Designing a minibinder against ribosome-binding factor A

The starting design is a 66-residue minibinder that lays two helices against its target, ribosome-binding factor A from the PVC group of bacteria.

Starting design: DPGLTLAERERRWLYRVRSRHARHRALERLARKGYPAEDPSDLPPEARAAFDLAMELFREEFEAEQ

Target: MSIDRLERVNALLRREIAEAVPTVMSNEGIDCAAVTITQVRVARNLRNATVSVSILGHERERGAMMRKLAHRHAEFQRLINRDMKLKYTPVLHFVLDPSIEKGDHILDILDKLPPLPDAADDPSPANSADVDEEG

Predicted starting complex, target first:
Amino acid sequence: MSIDRLERVNALLRREIAEAVPTVMSNEGIDCAAVTITQVRVARNLRNATVSVSILGHERERGAMMRKLAHRHAEFQRLINRDMKLKYTPVLHFVLDPSIEKGDHILDILDKLPPLPDAADDPSPANSADVDEEG
Amino acid sequence: DPGLTLAERERRWLYRVRSRHARHRALERLARKGYPAEDPSDLPPEARAAFDLAMELFREEFEAEQ
């Protein structure tokens, strides 16, 4: 019973937070279309929720984007409480989804391709000393 | 959608997000190897075959997670 209720709360929060991102973040100058709320996990005591976030691209700006989301946590909480009519709104903790890069080792097979024969114009060579740092 | 548990719907959503990220990173890797493309359909055949294999293996690894 309580597990099913928590799962329903998690799913509703994920949707509501995702829908709030463009509104809350409209003045932050971030690409909201790149932001996805992948999971919400409310603590059993209902006081805290972890909000897992993915950001498509923007590798250099991800830290700043996450800080901007976290800085606006109270605004997210206010909108969620208004729209969901909750008696208790958990405090939101935004984290980058650690699973987004699961499977990246599979992309190493792409490193086996030879460079194009007509001279790559890309200044980033496929040198053997690099870790595969292409984003 | 009918017949799926909440957990199953959430897992399908997660796959869509992860695969979109993996596709983006694969195309970026290929571009740095000298195969620039915004869409996989623009890749030459050997790069497209490698891209398709990587995405299939990615799907299989995701499905093997429990």

The binder's first helix runs from the target's N-terminal helix, across the strands bearing Thr38 and Ser54, to the helix spanning Pro98 to Asp111. The binder's second helix also lies along this last helix, while its connecting loop meets the target's tail. All structures and binding effects here are computed, not measured.

Each mutant is made from, and compared with, the parent sequence, meaning the best design so far.

What do R18D and E46G do to the starting design?

Result: The modelled interface deteriorates. Binder Arg18 hydrogen-bonds to target Ser99 in the parent, and binder Glu46 grazes target Leu113. The mutant cannot be placed reliably, so the cause stays open.

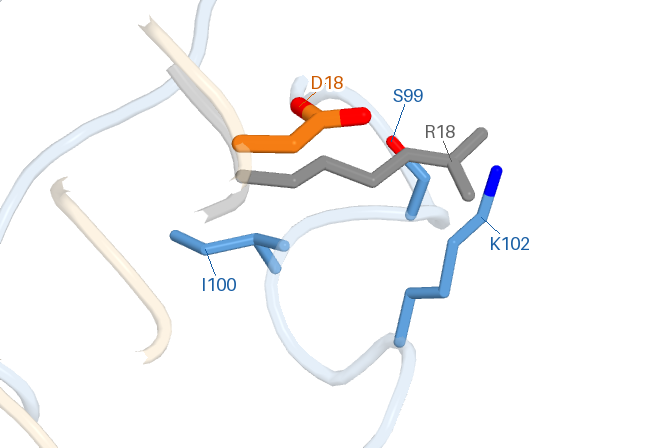
R18D beside target Ser99, Ile100 and Lys102, with the old side chain gray, the new one orange and target residues blue. In every panel, a dashed line is a polar contact in that particular model; the discussion ignores those that don't recur across predictions.

How do K33M and F58D fare?

Result: They are predicted to diminish binding. Methionine cannot keep the lysine's hydrogen bonds to the backbone of target Asp111 and Leu113, and aspartate puts a charge against hydrophobic target Ile106. Either could be costly.

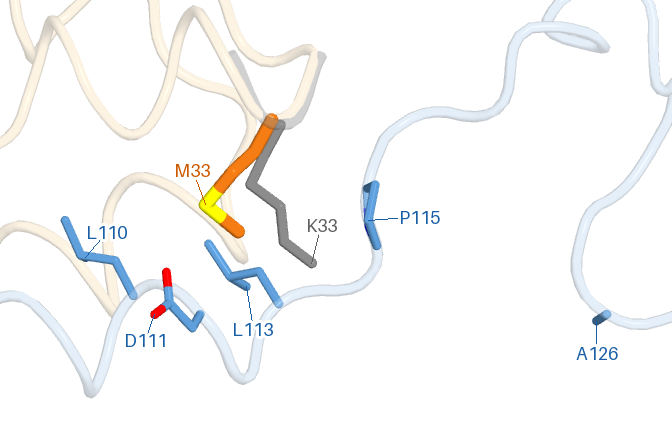
K33M beside target Leu110, Asp111 and Leu113.

What follows from A26E?

Result: Predicted binding falls sharply. The alanine lightly touches target Leu107 and Leu110, where a larger, charged side chain probably fits poorly, though no dependable model of the mutant complex confirms this.

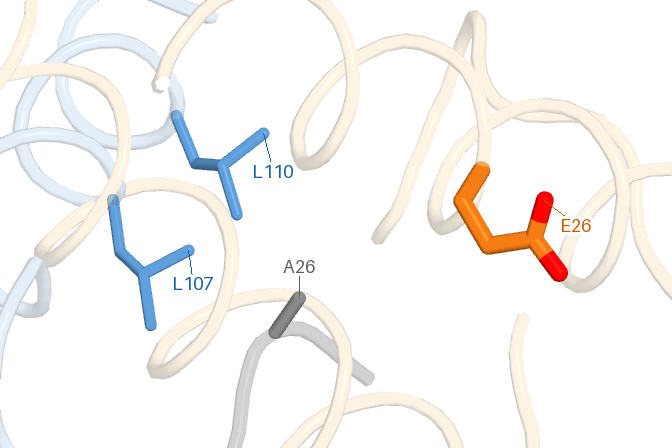
A26E overlaid on the parent's pose, near target Leu107 and Leu110.

What happens with W13Y and E61L?

Result: The modelled interface improves greatly, and this becomes the parent sequence. Tyrosine keeps the tryptophan's hydrogen bond to the backbone of target Ile37 and adds one to target Arg14. Leucine gives up a hydrogen bond to target His105 and rests against target Lys102. Binder Arg18 also gains a salt bridge to target Asp97. The substitutions' contributions cannot be separated.

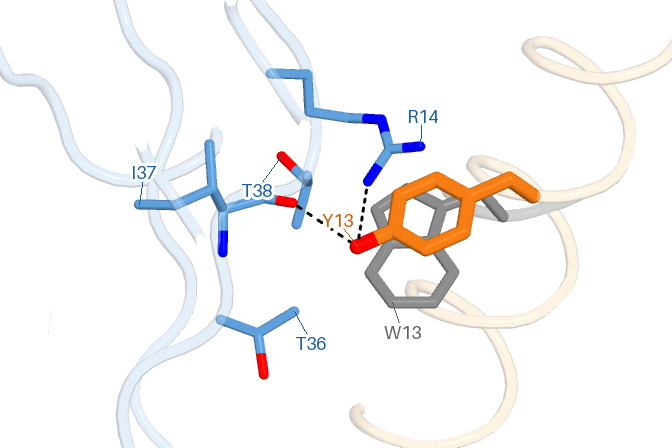
W13Y beside target Arg14, Thr36, Ile37 and Thr38.

Does R25Q make a difference?

Result: Predicted binding is about level, so the parent stays. Glutamine still touches target Leu107 but loses salt bridges to target Glu101 and Asp104. Relief of repulsion from target Arg62 may compensate.

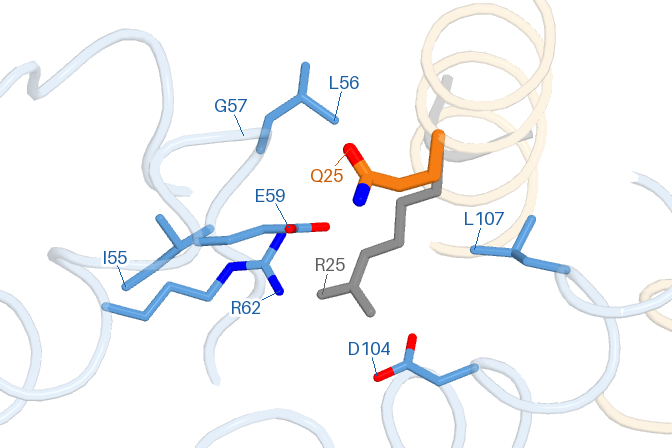
R25Q with target Arg62, Asp104 and Leu107 among its neighbours.

What is the effect of A22F?

Result: It is predicted to boost binding and joins the parent sequence. The alanine has no lasting target contact, whereas the ring reaches target Gly103, Ile106 and Leu107. Glycine's lack of a side chain probably leaves a hollow between these hydrophobic residues for phenylalanine to fill.

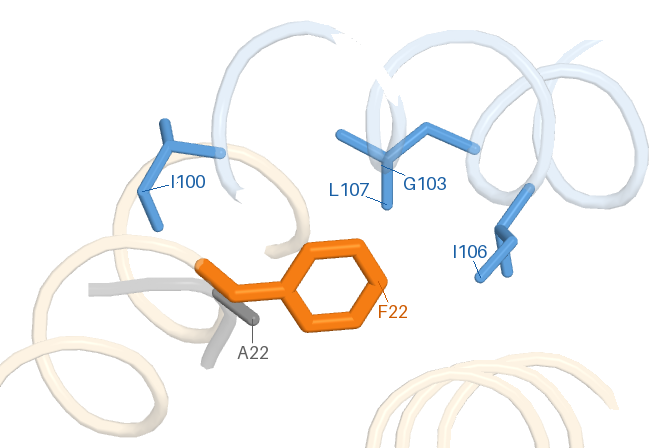
A22F beside target Ile100, Gly103, Ile106 and Leu107.

How does the design respond to R29Y and E46A?

Result: The modelled interface improves, and both substitutions are carried forward. Tyrosine forgoes the arginine's salt bridges to target Asp108 and Asp111, but covers target Leu110 as well as Leu107 and hydrogen-bonds to Asp111, plausibly suiting this partly oily, partly polar surface. The binder shifts, and its residue 46 meets target Pro117 instead of Leu113. Either substitution could account for the gain.

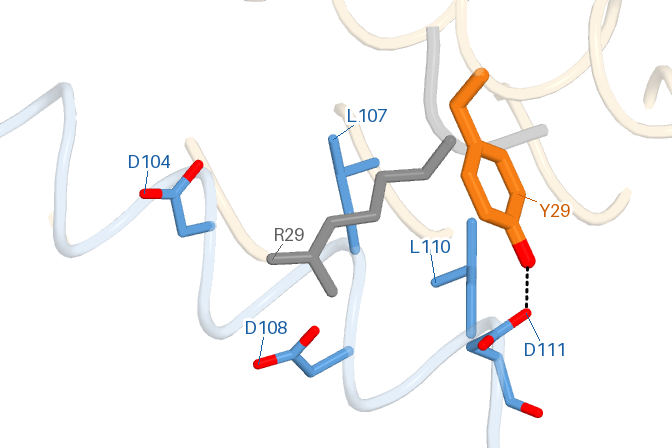
R29Y beside target Leu107, Asp108, Leu110 and Asp111.

What does R25H do?

Result: Predicted binding diminishes, and the parent stands. Histidine bonds to the backbone of target Ile55 and Gly57 instead of Ile100, and the salt bridge to target Asp104 disappears. Since glutamine is tolerated in an earlier parent, lost charge alone may not explain this.

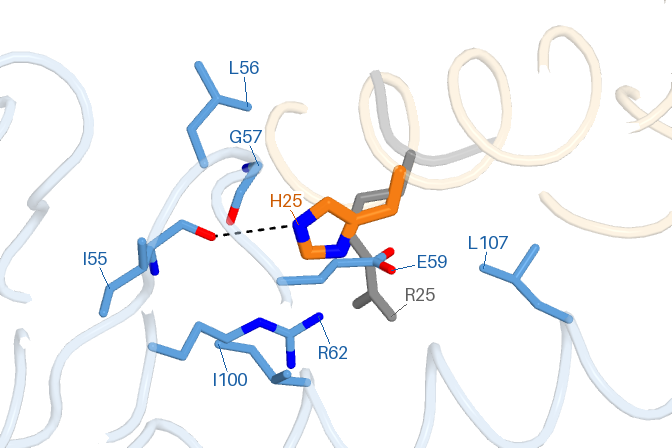
R25H near target Ile55, Gly57 and Ile100.

What comes of pairing E10Y with Y35W?

Result: The modelled interface deteriorates. Binder Tyr10 reaches target Thr38 and Gln39 but sacrifices a salt bridge to target Arg14. Binder Trp35 stays on the tail without the tyrosine's hydrogen bond to the backbone of target Pro117. The added bulk apparently does not repay these polar losses.

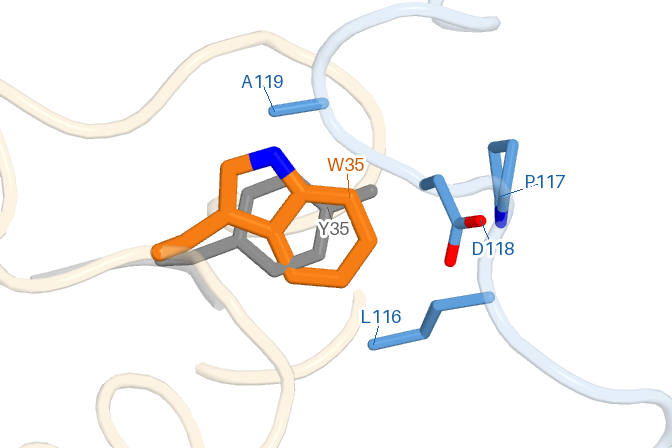
Y35W beside target Leu116, Pro117, Asp118 and Ala119.

How do V17E and L57M compare with the parent sequence?

Result: Predicted binding hardly moves, and neither is kept. Glutamate touches target Thr36 as valine does, while methionine retains target Ile106 and adds Ile109. An extra contact need not bring a net gain.

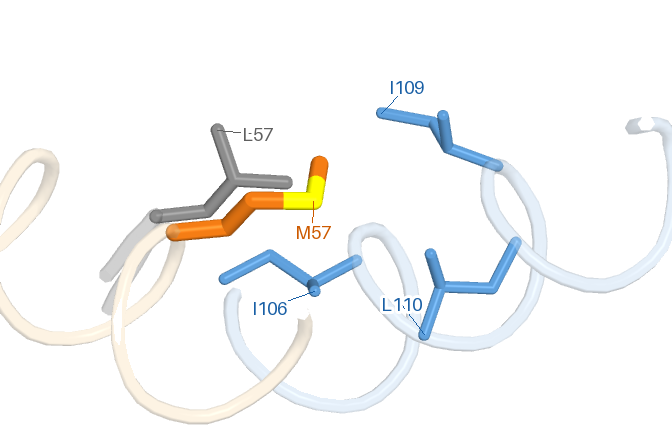
L57M beside target Ile106, Ile109 and Leu110.

What about A7G with Y29F?

Result: The modelled interface holds steady, leaving the parent in place. Binder residue 7 only brushes target Glu7 in either form. Phenylalanine loses the hydrogen bonds to target Asp111 but still lies against it and target Leu107 and Leu110, suggesting that the ring matters more than the hydroxyl.

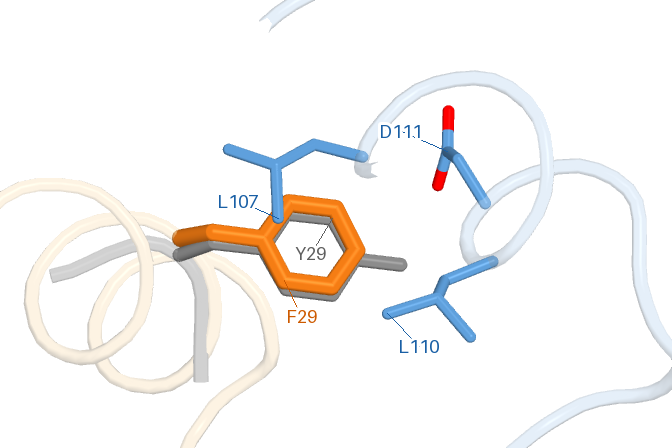
Y29F beside target Leu107, Leu110 and Asp111.

Where do L61S and E65K lead?

Result: They are predicted to diminish binding greatly. Serine loses the contact that binder Leu61 now makes with target Ile106, and lysine replaces a salt bridge to target Lys102 with like charges side by side. Both changes plausibly hurt.

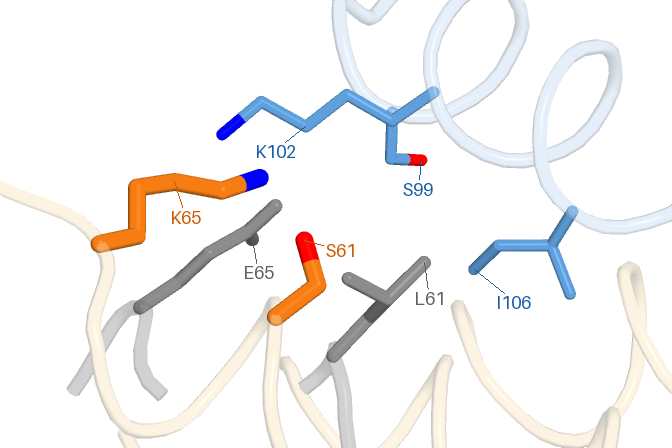
E65K and L61S near target Ser99, Lys102 and Ile106.

Does R20I change the prediction?

Result: Modelled binding stays about the same, and the parent is retained. The arginine only skims target Thr36 and Leu56, and isoleucine makes no consistent contact, so little seems at stake.

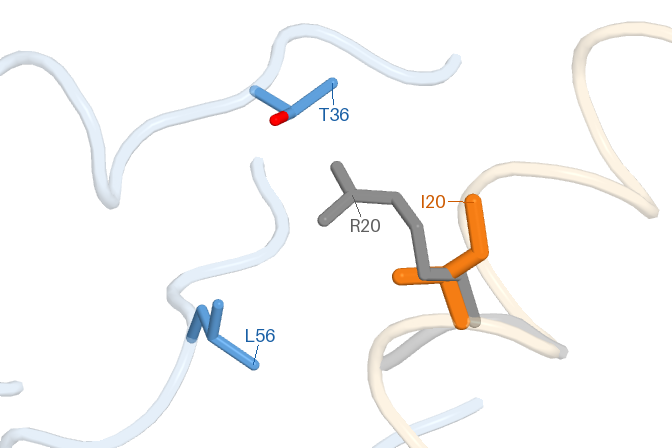
R20I near target Thr36 and Leu56.

What do Y13R and Y35F do together?

Result: Predicted binding is essentially unchanged, so neither is adopted. Binder Arg13 sits near the like charge of target Arg14 but hydrogen-bonds to the backbone of target Thr38. Binder Phe35 keeps target Leu116 while losing the bond to Pro117. Binder Glu10 also loses its salt bridge, and the contacts do not explain why these losses are tolerated.

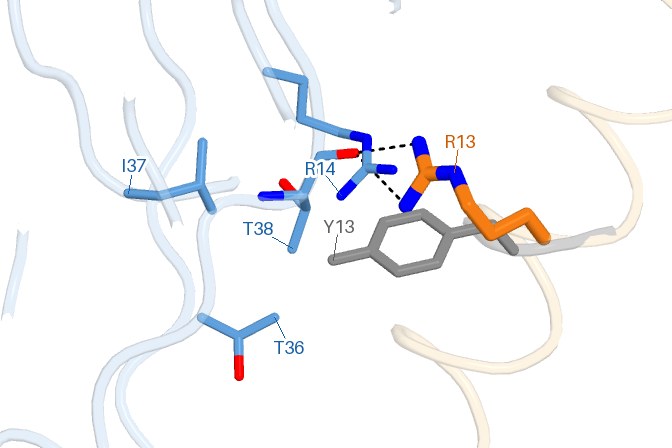
Y13R beside target Arg14, Thr36, Ile37 and Thr38.

How does a mutant with E10S and F58I fare?

Result: The modelled interface deteriorates markedly. Serine loses the glutamate's contacts with target Ala11 and Arg14, while isoleucine keeps target Ile106 and trades Ser99 for Leu107. The binder also shifts, so the damage may extend beyond the lost salt bridge.

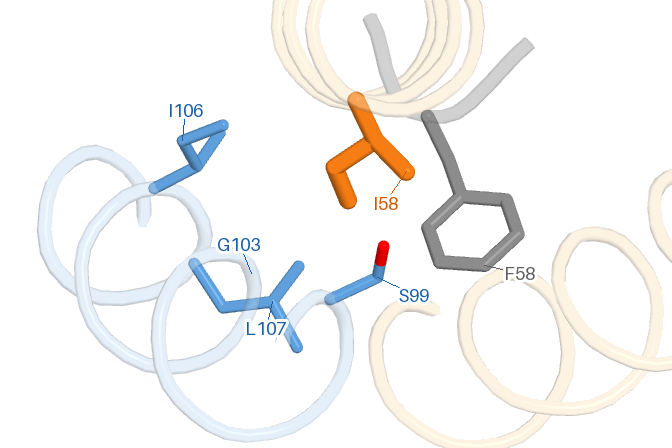
F58I near target Ser99, Gly103, Ile106 and Leu107.

What is predicted for R18Y with F22A?

Result: Binding is expected to diminish steeply. Tyrosine swaps the salt bridge to target Asp97 for a hydrogen bond, and alanine vacates the patch at target Gly103, Ile106 and Leu107. Undoing A22F probably explains at least part of the loss.

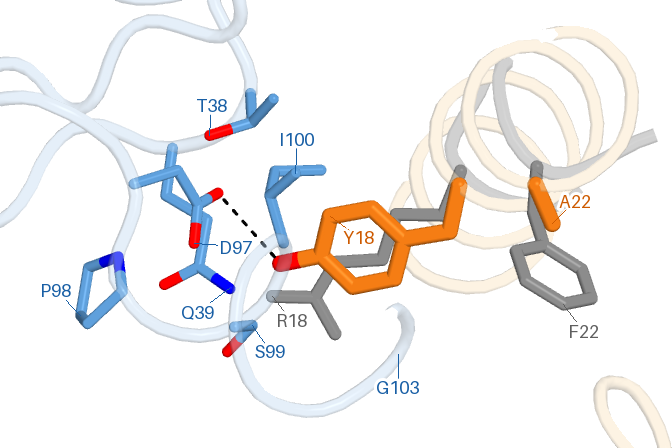
R18Y and F22A near target Asp97, Ser99, Ile100 and Gly103.

What happens when R25K and Y29K are combined?

Result: The modelled interface deteriorates. Binder Lys25 preserves the bonds to target Ile100 and Asp104, and binder Lys29 forms salt bridges to target Asp108 and Asp111. However, binder Lys33 loses its own bridge to Asp111, and contacts with target Pro117 vanish. Charge at binder position 29 may be a poor replacement for a ring.

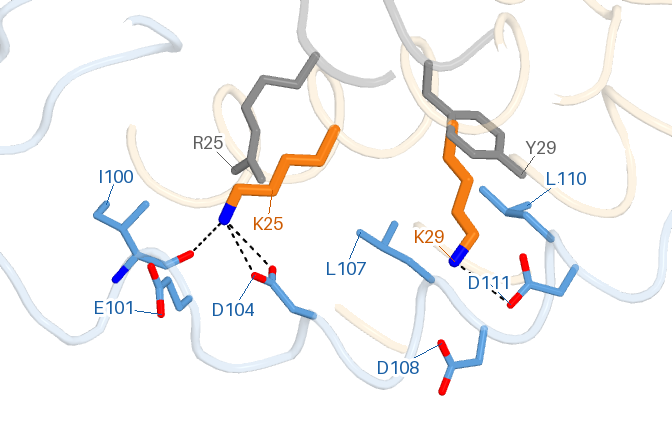
Y29K and R25K near target Ile100, Asp104, Asp108 and Asp111.

What effect does H21D have?

Result: Predicted binding is much the same, and the parent remains. Aspartate keeps the hydrogen bond to target Ser54 and the contact with target Leu56, which may be all this position needs.

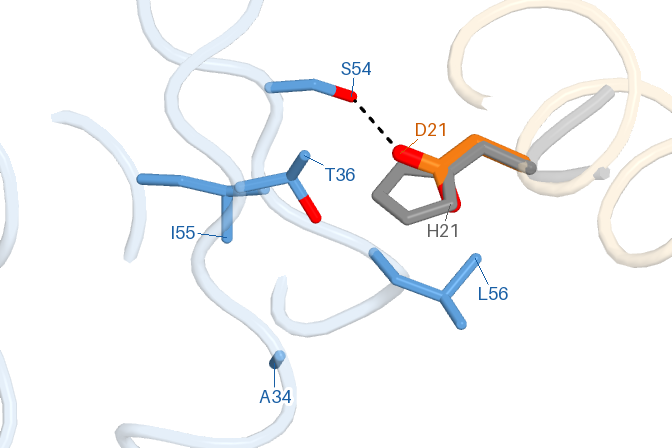
H21D beside target Ser54, Ile55 and Leu56.

The best design carries W13Y, A22F, R29Y, E46A and E61L. Its interface is confidently modelled, and it is predicted to bind far better than the starting design.

Best design: DPGLTLAERERRYLYRVRSRHFRHRALEYLARKGYPAEDPSDLPPAARAAFDLAMELFRELFEAEQ

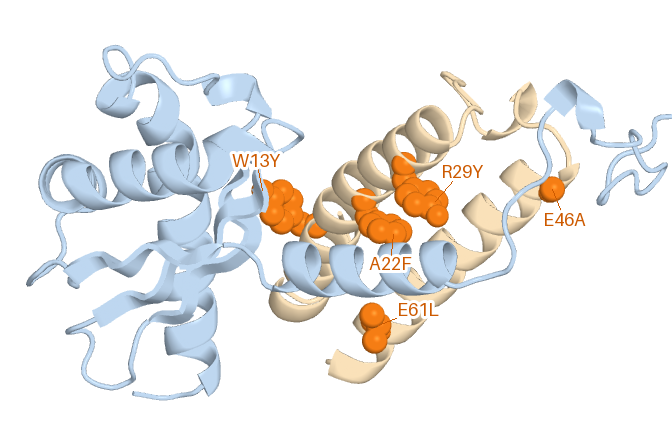
The final complex, with the target pale blue, the binder pale orange and side chains that differ from the start as orange spheres.

The predictions favor hydrophobic cover for the target helix at Gly103, Ile106, Leu107 and Leu110. Binder Phe22 has the clearest support, being the only substitution to improve the modelled interface alone. An aromatic ring at binder position 29, with or without a hydroxyl, extends that cover alongside binder Leu53, Leu57, Phe58 and Leu61.

Around this core, the predictions favor complementary charges: binder Glu10, Arg18, Arg25, Lys33 and Glu65 pair with target Arg14, Asp97, Asp104, Asp111 and Lys102, respectively. Most of that evidence comes from paired substitutions, so no single bridge is shown to be essential. Binder Tyr13 and His21 hydrogen-bond to the target's strands, and binder Tyr35 meets its tail. Each tolerates a replacement in at least one mutant, as do binder positions 7, 17, 20 and 57.

On the binder, the predictions argue against glutamate at 26 and histidine at 25. With less certainty about individual causes, they also disfavor aspartate at 18 or 58, isoleucine at 58, lysine at 29 or 65, tryptophan at 35, and small side chains at 10, 22 or 61.